# Substitutions in an antibody Fv directed at a TonB-like protein from Rhodospirillaceae

The Fv covered a patch of the TonB-like protein made up of a strand, the loop following it and the first turns of a helix, together with residues near the C-terminus. This surface mixed charged side chains with exposed hydrophobic ones. Nothing was measured: the structures were modelled, and every effect on binding came from computed assessment of the interface.

Target sequence: MDTNQQGTVLVRALVGTDGRPRDVRIWETSGFRLLDTAAEAAVRGWTFEPAYWNGRHTEAWVQVPVHFVLR

Starting Fv: VH: QVQLLESGGKLVKPGGSLRLSCAASGFTFSSYSMIWIRQAPGKGLEWISYIFGGSDMAIYADSLMGRFTISRDNAKNSLYLQMNSLRTEDTAVYYCARDSLRFGGGFEDLLFDNHWGQGTLVTVSS VL: DIVMTQSPLSLPVTPGEPASISCRSSQSLLSILGYNLLEWYLQKPGQSPQLLIYLASNRASGVPDRFSGSGSGTDFTLKISRVEAEDAGVYYCMQSLMYPDTFGGGTKVEIK

Backbone model:
């Protein structure tokens, strides 16, 4: 993806012990409603490496920048 | 089944303050962004502010920044608008609305779901 | 902010006749994802606004097929093929491409 700073959405996701996001939040807007909505939807479909604490996987928040390129 | 009910509108003197509420039911409130829109008597619609689901991040119309604060209480399924330093031009019916734009299961699955409350009248007058 | 300009401001219509409302934006509403972020709303007398059209051309749930939207970029049109008495009210276009969302000035459709 050719990066363009105009279309960046900062998303935070609470990653469950199975690596799936339990909660997804927009933390910084791109200024464009559709890009924010698309980034949230995309991150909800991702799989993450679960956090590890005291011999077990745990839930943890991760922060994900999502970049959109204007054409 | 989706219900949004605004309350708190009343007559207030210029320079005063007022807090509006919007009670939500029939949907998972915390999953949706919420919006305040107003309509001055005999005038058109004006977007005021937007609050994201989950994060409580907020965006405001430029002319209202600093005087109005949007907030939400997800445990109470409630949206709020705190209005300070009120002016006569703030006289309007205030609507809460649920953000209508969502992706369902992919980009081709865009969903629009239109829900506005009935509105609450704020009058700012001497 | 994106300025939305509607015309006409008032549109008296005889029942059964067509109606057409124009909306123009100060900049393109075509997103980088290929969607025109333009909505049409109807506010019937004494009611809150209700969504008619989203993404410029898609009818919202429960909206009769006599309503249609068209256009792309900066020029958009709402058409009612045969106006009924229940269609009276004020029609607004709205852009949802960029915050803040902005509305056109409204078009009052009156049944004669």

Binder residues are labelled VH or VL, and unlabelled residues belong to the target. Numbering is sequential along each chain and follows no antibody scheme. Each trial was compared with the baseline, the best design up to that point.

## Trial 1: leucine in place of VH Met57

VH Met57, in CDR-H2, lay against Glu28 and Thr29 at the end of the target strand. Predicted binding was stronger, and the substitution entered the baseline. Leucine touched only Glu28, so added contact did not explain the gain; its lower flexibility may have helped.

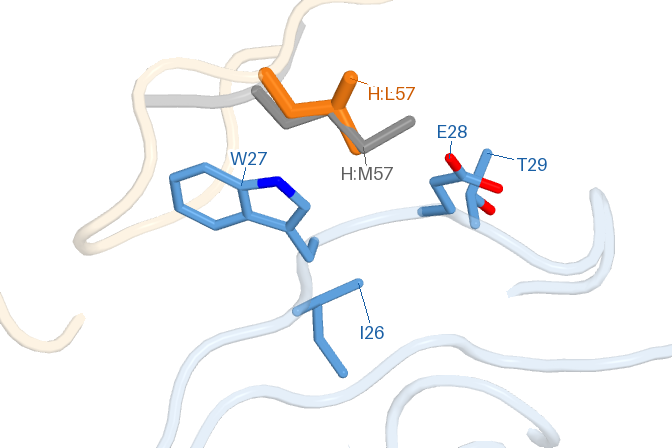
Leucine in place of VH Met57 near Ile26 to Thr29, with the old side chain gray, the new one orange and target residues blue. Dashes in these pictures mark polar contacts in a single prediction; the text follows the consensus of the predictions, so the two can differ.

## Trial 2: aspartate in place of VH Leu57, asparagine in place of VL Met98

VH Leu57 contacted Glu28, and VL Met98, in CDR-L3, rested on Phe32. The pair was predicted to be harmful and was discarded. No reliable pose emerged. Both substitutions removed nonpolar surface, and aspartate may also have been repelled by Glu28.

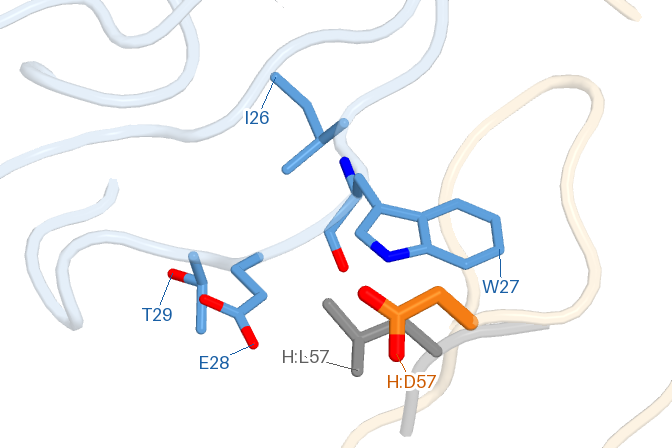
Aspartate in place of VH Leu57, with Ile26 to Thr29.

## Trial 3: glutamate in place of VH Gly54, leucine in place of VL Tyr99

VH Gly54, in CDR-H2, made a backbone hydrogen bond to Arg25. VL Tyr99, in CDR-L3, covered Gly31, Phe32 and Arg33, and hydrogen-bonded to Asp36 and, backbone to backbone, to Gly31. Predicted affinity decreased sharply, and the baseline stood. The complex could not be modelled with confidence. Leucine lacks tyrosine's ring and hydroxyl, a plausible cause, though glutamate may have contributed.

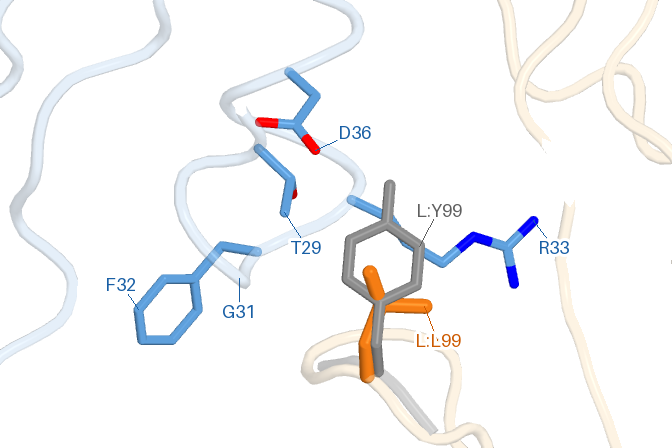
Leucine in place of VL Tyr99, with Thr29, Gly31 to Arg33 and Asp36.

## Trial 4: arginine in place of VH Ser55

VH Ser55, in CDR-H2, hydrogen-bonded to the Ile26 backbone and touched Trp27. Predicted binding was essentially unchanged, so serine stayed. Arginine made no persistent target contact, suggesting that the serine's interactions were dispensable.

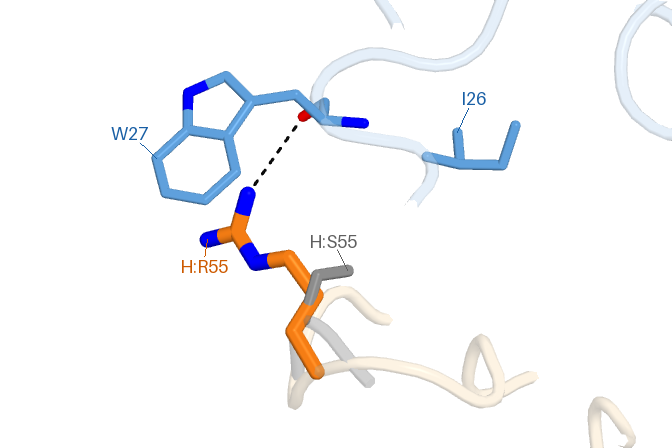
Arginine in place of VH Ser55, with Ile26 and Trp27.

## Trial 5: tyrosine in place of VH Phe107

VH Phe107, in CDR-H3, sat against Ala38 and Ala42 of the helix. The variant ranked level with the baseline and was not adopted. Tyrosine had no stable contact with the target, and VL Ile32 lost Leu70. These peripheral contacts apparently counted for little.

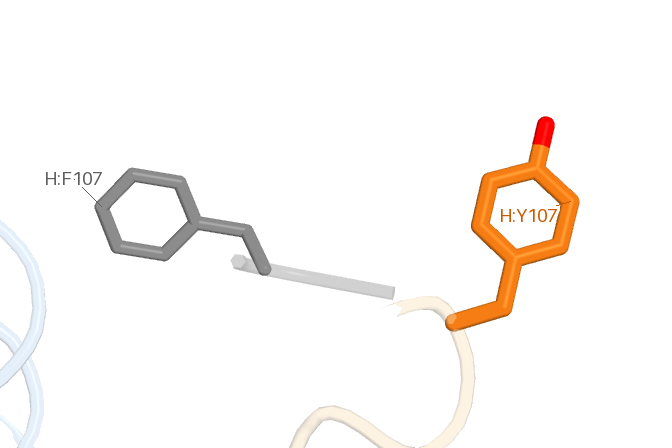
Tyrosine in place of VH Phe107, with the old binder laid onto the new pose and no target residue close enough to draw.

## Trial 6: histidine in place of VH Ile59, glutamine in place of VL Met98

VH Ile59, in CDR-H2, grazed Thr29, while VL Met98 contacted Phe32. Predicted binding was weaker, and neither substitution was kept. Histidine settled against Thr29 and glutamine still reached Phe32, so the contacts did not account for the decline.

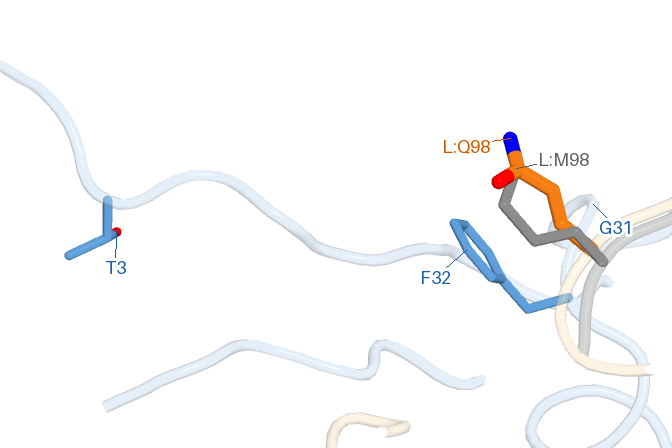
Glutamine in place of VL Met98, with Thr3, Gly31 and Phe32.

## Trial 7: glutamine in place of VH Phe52, phenylalanine in place of VL Tyr99, tyrosine in place of VL Asp101

VH Phe52, in CDR-H2, touched Ile26 and Thr29. In CDR-L3, VL Tyr99 spanned Gly31 to Arg33 and bonded to Asp36, and VL Asp101 formed a salt bridge with Arg33. The combination ranked lower and was dropped.

Glutamine retained only Ile26, and phenylalanine only Gly31. The new tyrosine lay against Arg33 and hydrogen-bonded to it, but carried no charge, and several contacts shifted elsewhere. Losing the salt bridge and the Asp36 bond probably mattered, although no substitution was isolated.

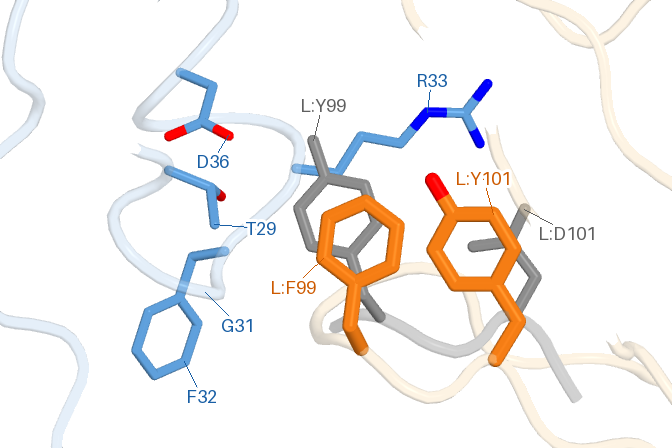
Phenylalanine in place of VL Tyr99 and tyrosine in place of VL Asp101, with Thr29, Gly31 to Arg33 and Asp36.

## Trial 8: tyrosine in place of VL Leu97, arginine in place of VL Asp101

VL Leu97, in CDR-L3, contacted Gln5 and Phe32 and shared a backbone hydrogen bond with Arg33, the salt-bridge partner of VL Asp101. Predicted affinity decreased, leaving the baseline in place. The pose was too uncertain to interpret, but reversing the charge beside Arg33 was a likely cause.

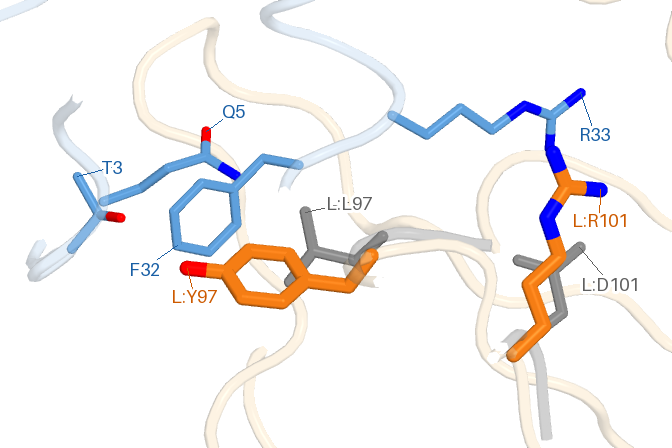
Tyrosine in place of VL Leu97 and arginine in place of VL Asp101, with Thr3, Gln5, Phe32 and Arg33.

## Trial 9: tyrosine in place of VH Gly54, asparagine in place of VL Ser96

VH Gly54 bonded to Arg25 through its backbone, and VL Ser96, in CDR-L3, touched Arg33. Together the substitutions were predicted to be harmless but no improvement, and were not retained. Tyrosine preserved the backbone bond, while asparagine only brushed Arg33. VH position 54 thus seemed to have room for a large side chain.

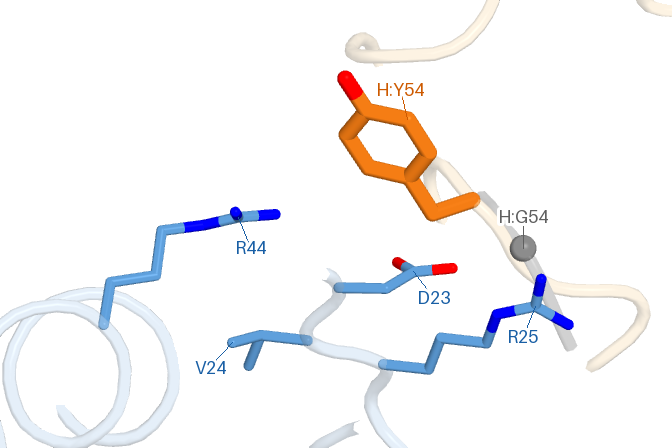
Tyrosine in place of VH Gly54, with Asp23 to Arg25 and Arg44.

## Trial 10: arginine in place of VH Gly54, methionine in place of VH Leu101, phenylalanine in place of VL Leu97

VH Gly54 offered only its backbone bond to Arg25. VH Leu101, in CDR-H3, touched Arg33, and VL Leu97 contacted Gln5, Phe32 and the Arg33 backbone. Predicted affinity increased, and all three substitutions joined the baseline.

Arginine kept the backbone bond, lay along Arg25 and formed a salt bridge with Asp23. Methionine reached Leu34 and Thr37 as well as Arg33, and phenylalanine preserved the leucine's contacts. Elsewhere, VH Tyr50 gained Arg33 and VL Leu37 gained Leu34, while VH Phe52 lost Thr29. The new charge pair and fuller helix coverage could both have helped, but their shares were not separable.

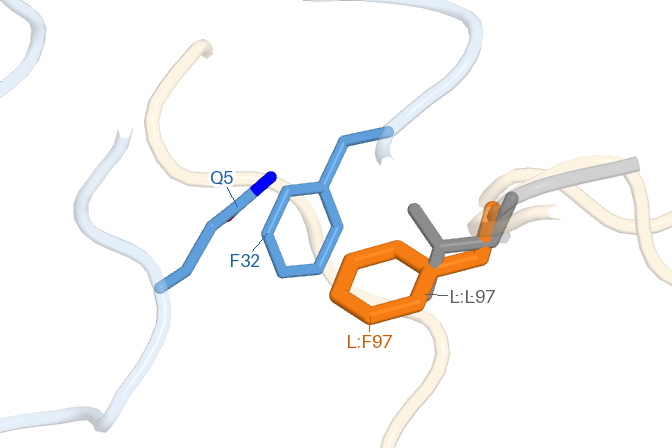
Phenylalanine in place of VL Leu97, with Gln5 and Phe32.

## Trial 11: alanine in place of VH Gly53, leucine in place of VH Phe107

VH Gly53, in CDR-H2, had no lasting target contact, and VH Phe107 lay on Ala38 and Ala42. This variant ranked higher and became the baseline. Leucine contacted Ala38 and Ala41, while the new alanine stayed clear of the target. Leucine may have fitted the small helix side chains better, or alanine may have stiffened its loop.

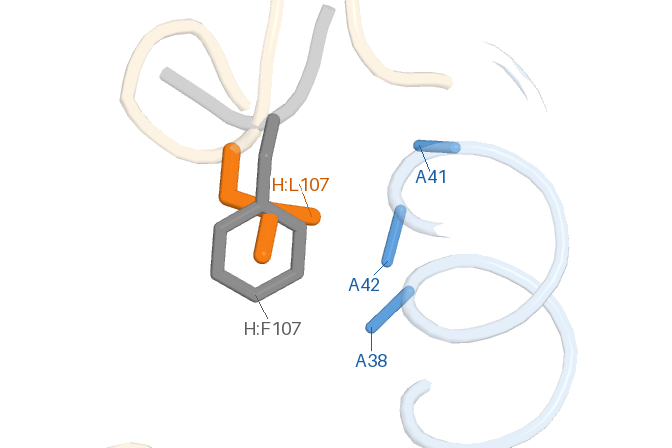
Leucine in place of VH Phe107, with Ala38, Ala41 and Ala42.

## Trial 12: valine in place of VL Ile32

VL Ile32, in CDR-L1, touched Gln5, Val69 and Leu70, with a backbone hydrogen bond to Gln5. Predicted affinity held steady, and isoleucine remained. Valine contacted Leu35 and Leu70 instead, suggesting that this hydrophobic edge accepted either branched side chain.

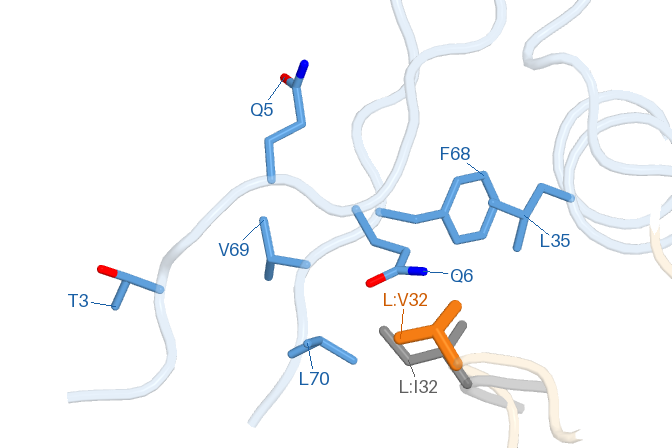
Valine in place of VL Ile32, with Thr3, Gln5, Gln6, Leu35 and Phe68 to Leu70.

## Trial 13: arginine in place of VL Tyr99

VL Tyr99 lay across Gly31 to Arg33 and hydrogen-bonded to Gly31 and Asp36. Predicted binding was much weaker, and tyrosine was retained.

Arginine kept the Gly31 backbone bond and formed a salt bridge with Asp36, but brought positive charge against Arg33 and no longer covered Gly31 or Phe32. VH Tyr50, VH Met101 and VL Tyr35 each lost a helix contact. With trials 3 and 7, this suggested that the site needed both an aromatic ring and a neutral hydrogen-bond donor.

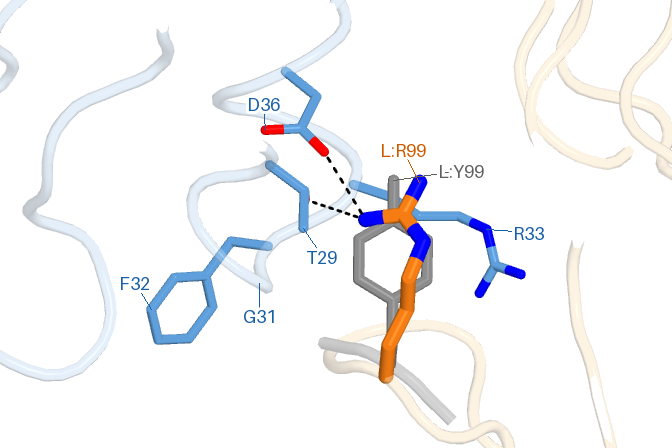
Arginine in place of VL Tyr99, with Thr29, Gly31 to Arg33 and Asp36.

## Trial 14: arginine in place of VH Tyr50

VH Tyr50, in CDR-H2, rested against Arg33. The substitution was predicted to be neutral and was not carried forward. It put a like charge near Arg33, while VL Ser96 gained contact with Arg33 and VL Tyr35 lost Leu34. The nearby VH Asp99 and VL Asp101 may have offset the repulsion.

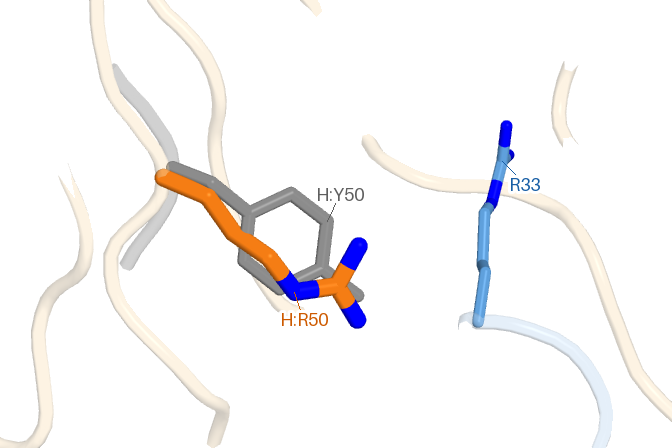
Arginine in place of VH Tyr50, with Arg33.

## Trial 15: phenylalanine in place of VH Asp99, histidine in place of VL Tyr35, tyrosine in place of VL Ser96

VH Asp99, in CDR-H3, formed a salt bridge with Arg33, which VL Ser96 grazed. VL Tyr35, in CDR-L1, contacted Leu34. The set was predicted to be harmful and was rejected.

Both new residues near Arg33 hardly reached it, and histidine made no consistent contact. Also lost were the VH Tyr50 contact and VL Phe97 backbone bond with Arg33, and the VL Tyr99 bond to Asp36. Removing the salt bridge may have loosened this network, though the other substitutions could have shared responsibility.

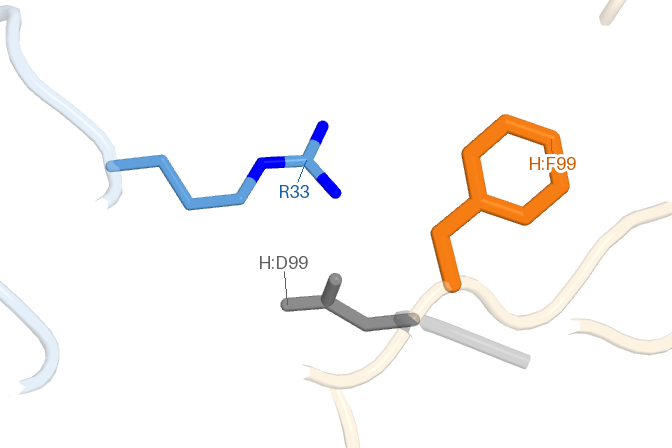
Phenylalanine in place of VH Asp99, with Arg33.

## Trial 16: tyrosine in place of VL Ser28, glutamine in place of VL Met98

VL Ser28, in CDR-L1, lightly touched Asp2, and VL Met98 lay on Phe32. The ranking was about the same, and the baseline stood. Both contacts persisted, although VL Tyr35 lost Leu34. Glutamine's apparent tolerance here pointed tentatively to the histidine as the liability in trial 6, which had a different baseline.

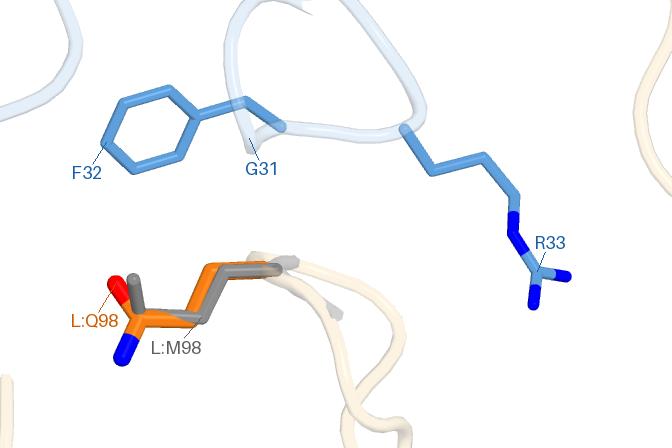
Glutamine in place of VL Met98, with Gly31 to Arg33.

## The resulting design

The best design came from trial 11 and carried VH Ala53, VH Arg54, VH Leu57, VH Met101, VH Leu107 and VL Phe97. Its predicted binding was far stronger than that of the starting Fv, with moderate confidence in the modelled interface.

Final Fv: VH: QVQLLESGGKLVKPGGSLRLSCAASGFTFSSYSMIWIRQAPGKGLEWISYIFARSDLAIYADSLMGRFTISRDNAKNSLYLQMNSLRTEDTAVYYCARDSMRFGGGLEDLLFDNHWGQGTLVTVSS VL: DIVMTQSPLSLPVTPGEPASISCRSSQSLLSILGYNLLEWYLQKPGQSPQLLIYLASNRASGVPDRFSGSGSGTDFTLKISRVEAEDAGVYYCMQSFMYPDTFGGGTKVEIK

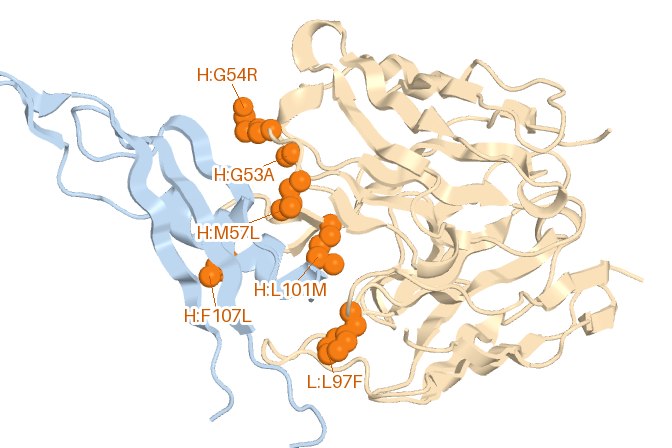
The whole final complex, with the target pale blue, the binder pale orange and side chains differing from the start as orange spheres.

## What the predictions favored on this target

The interface centered on Arg33 and its neighbors. The predictions favored acidic partners for it at VH Asp99 and VL Asp101, and a tyrosine at VL position 99 to cover the loop and bond to Asp36. VL Phe97 and VL Tyr99 also anchored this segment through backbone hydrogen bonds.

The helix face from Leu34 to Ala41 suited hydrophobic side chains, supplied by VH Met101, VH Phe103, VH Leu107, VH Leu110 and CDR-L1. Along the strand, the preferred design had leucine at VH position 57 and arginine at VH position 54, paired with Asp23 despite the nearby Arg44. VH positions 50 and 55 and VL position 32 tolerated the alternatives tried.

The predictions argued most clearly against replacing VL Tyr99, even with a residue offering a salt bridge. Removing either aspartate beside Arg33, or placing an acid at VH position 54 or 57, also appeared best avoided, although these were tested only alongside other substitutions.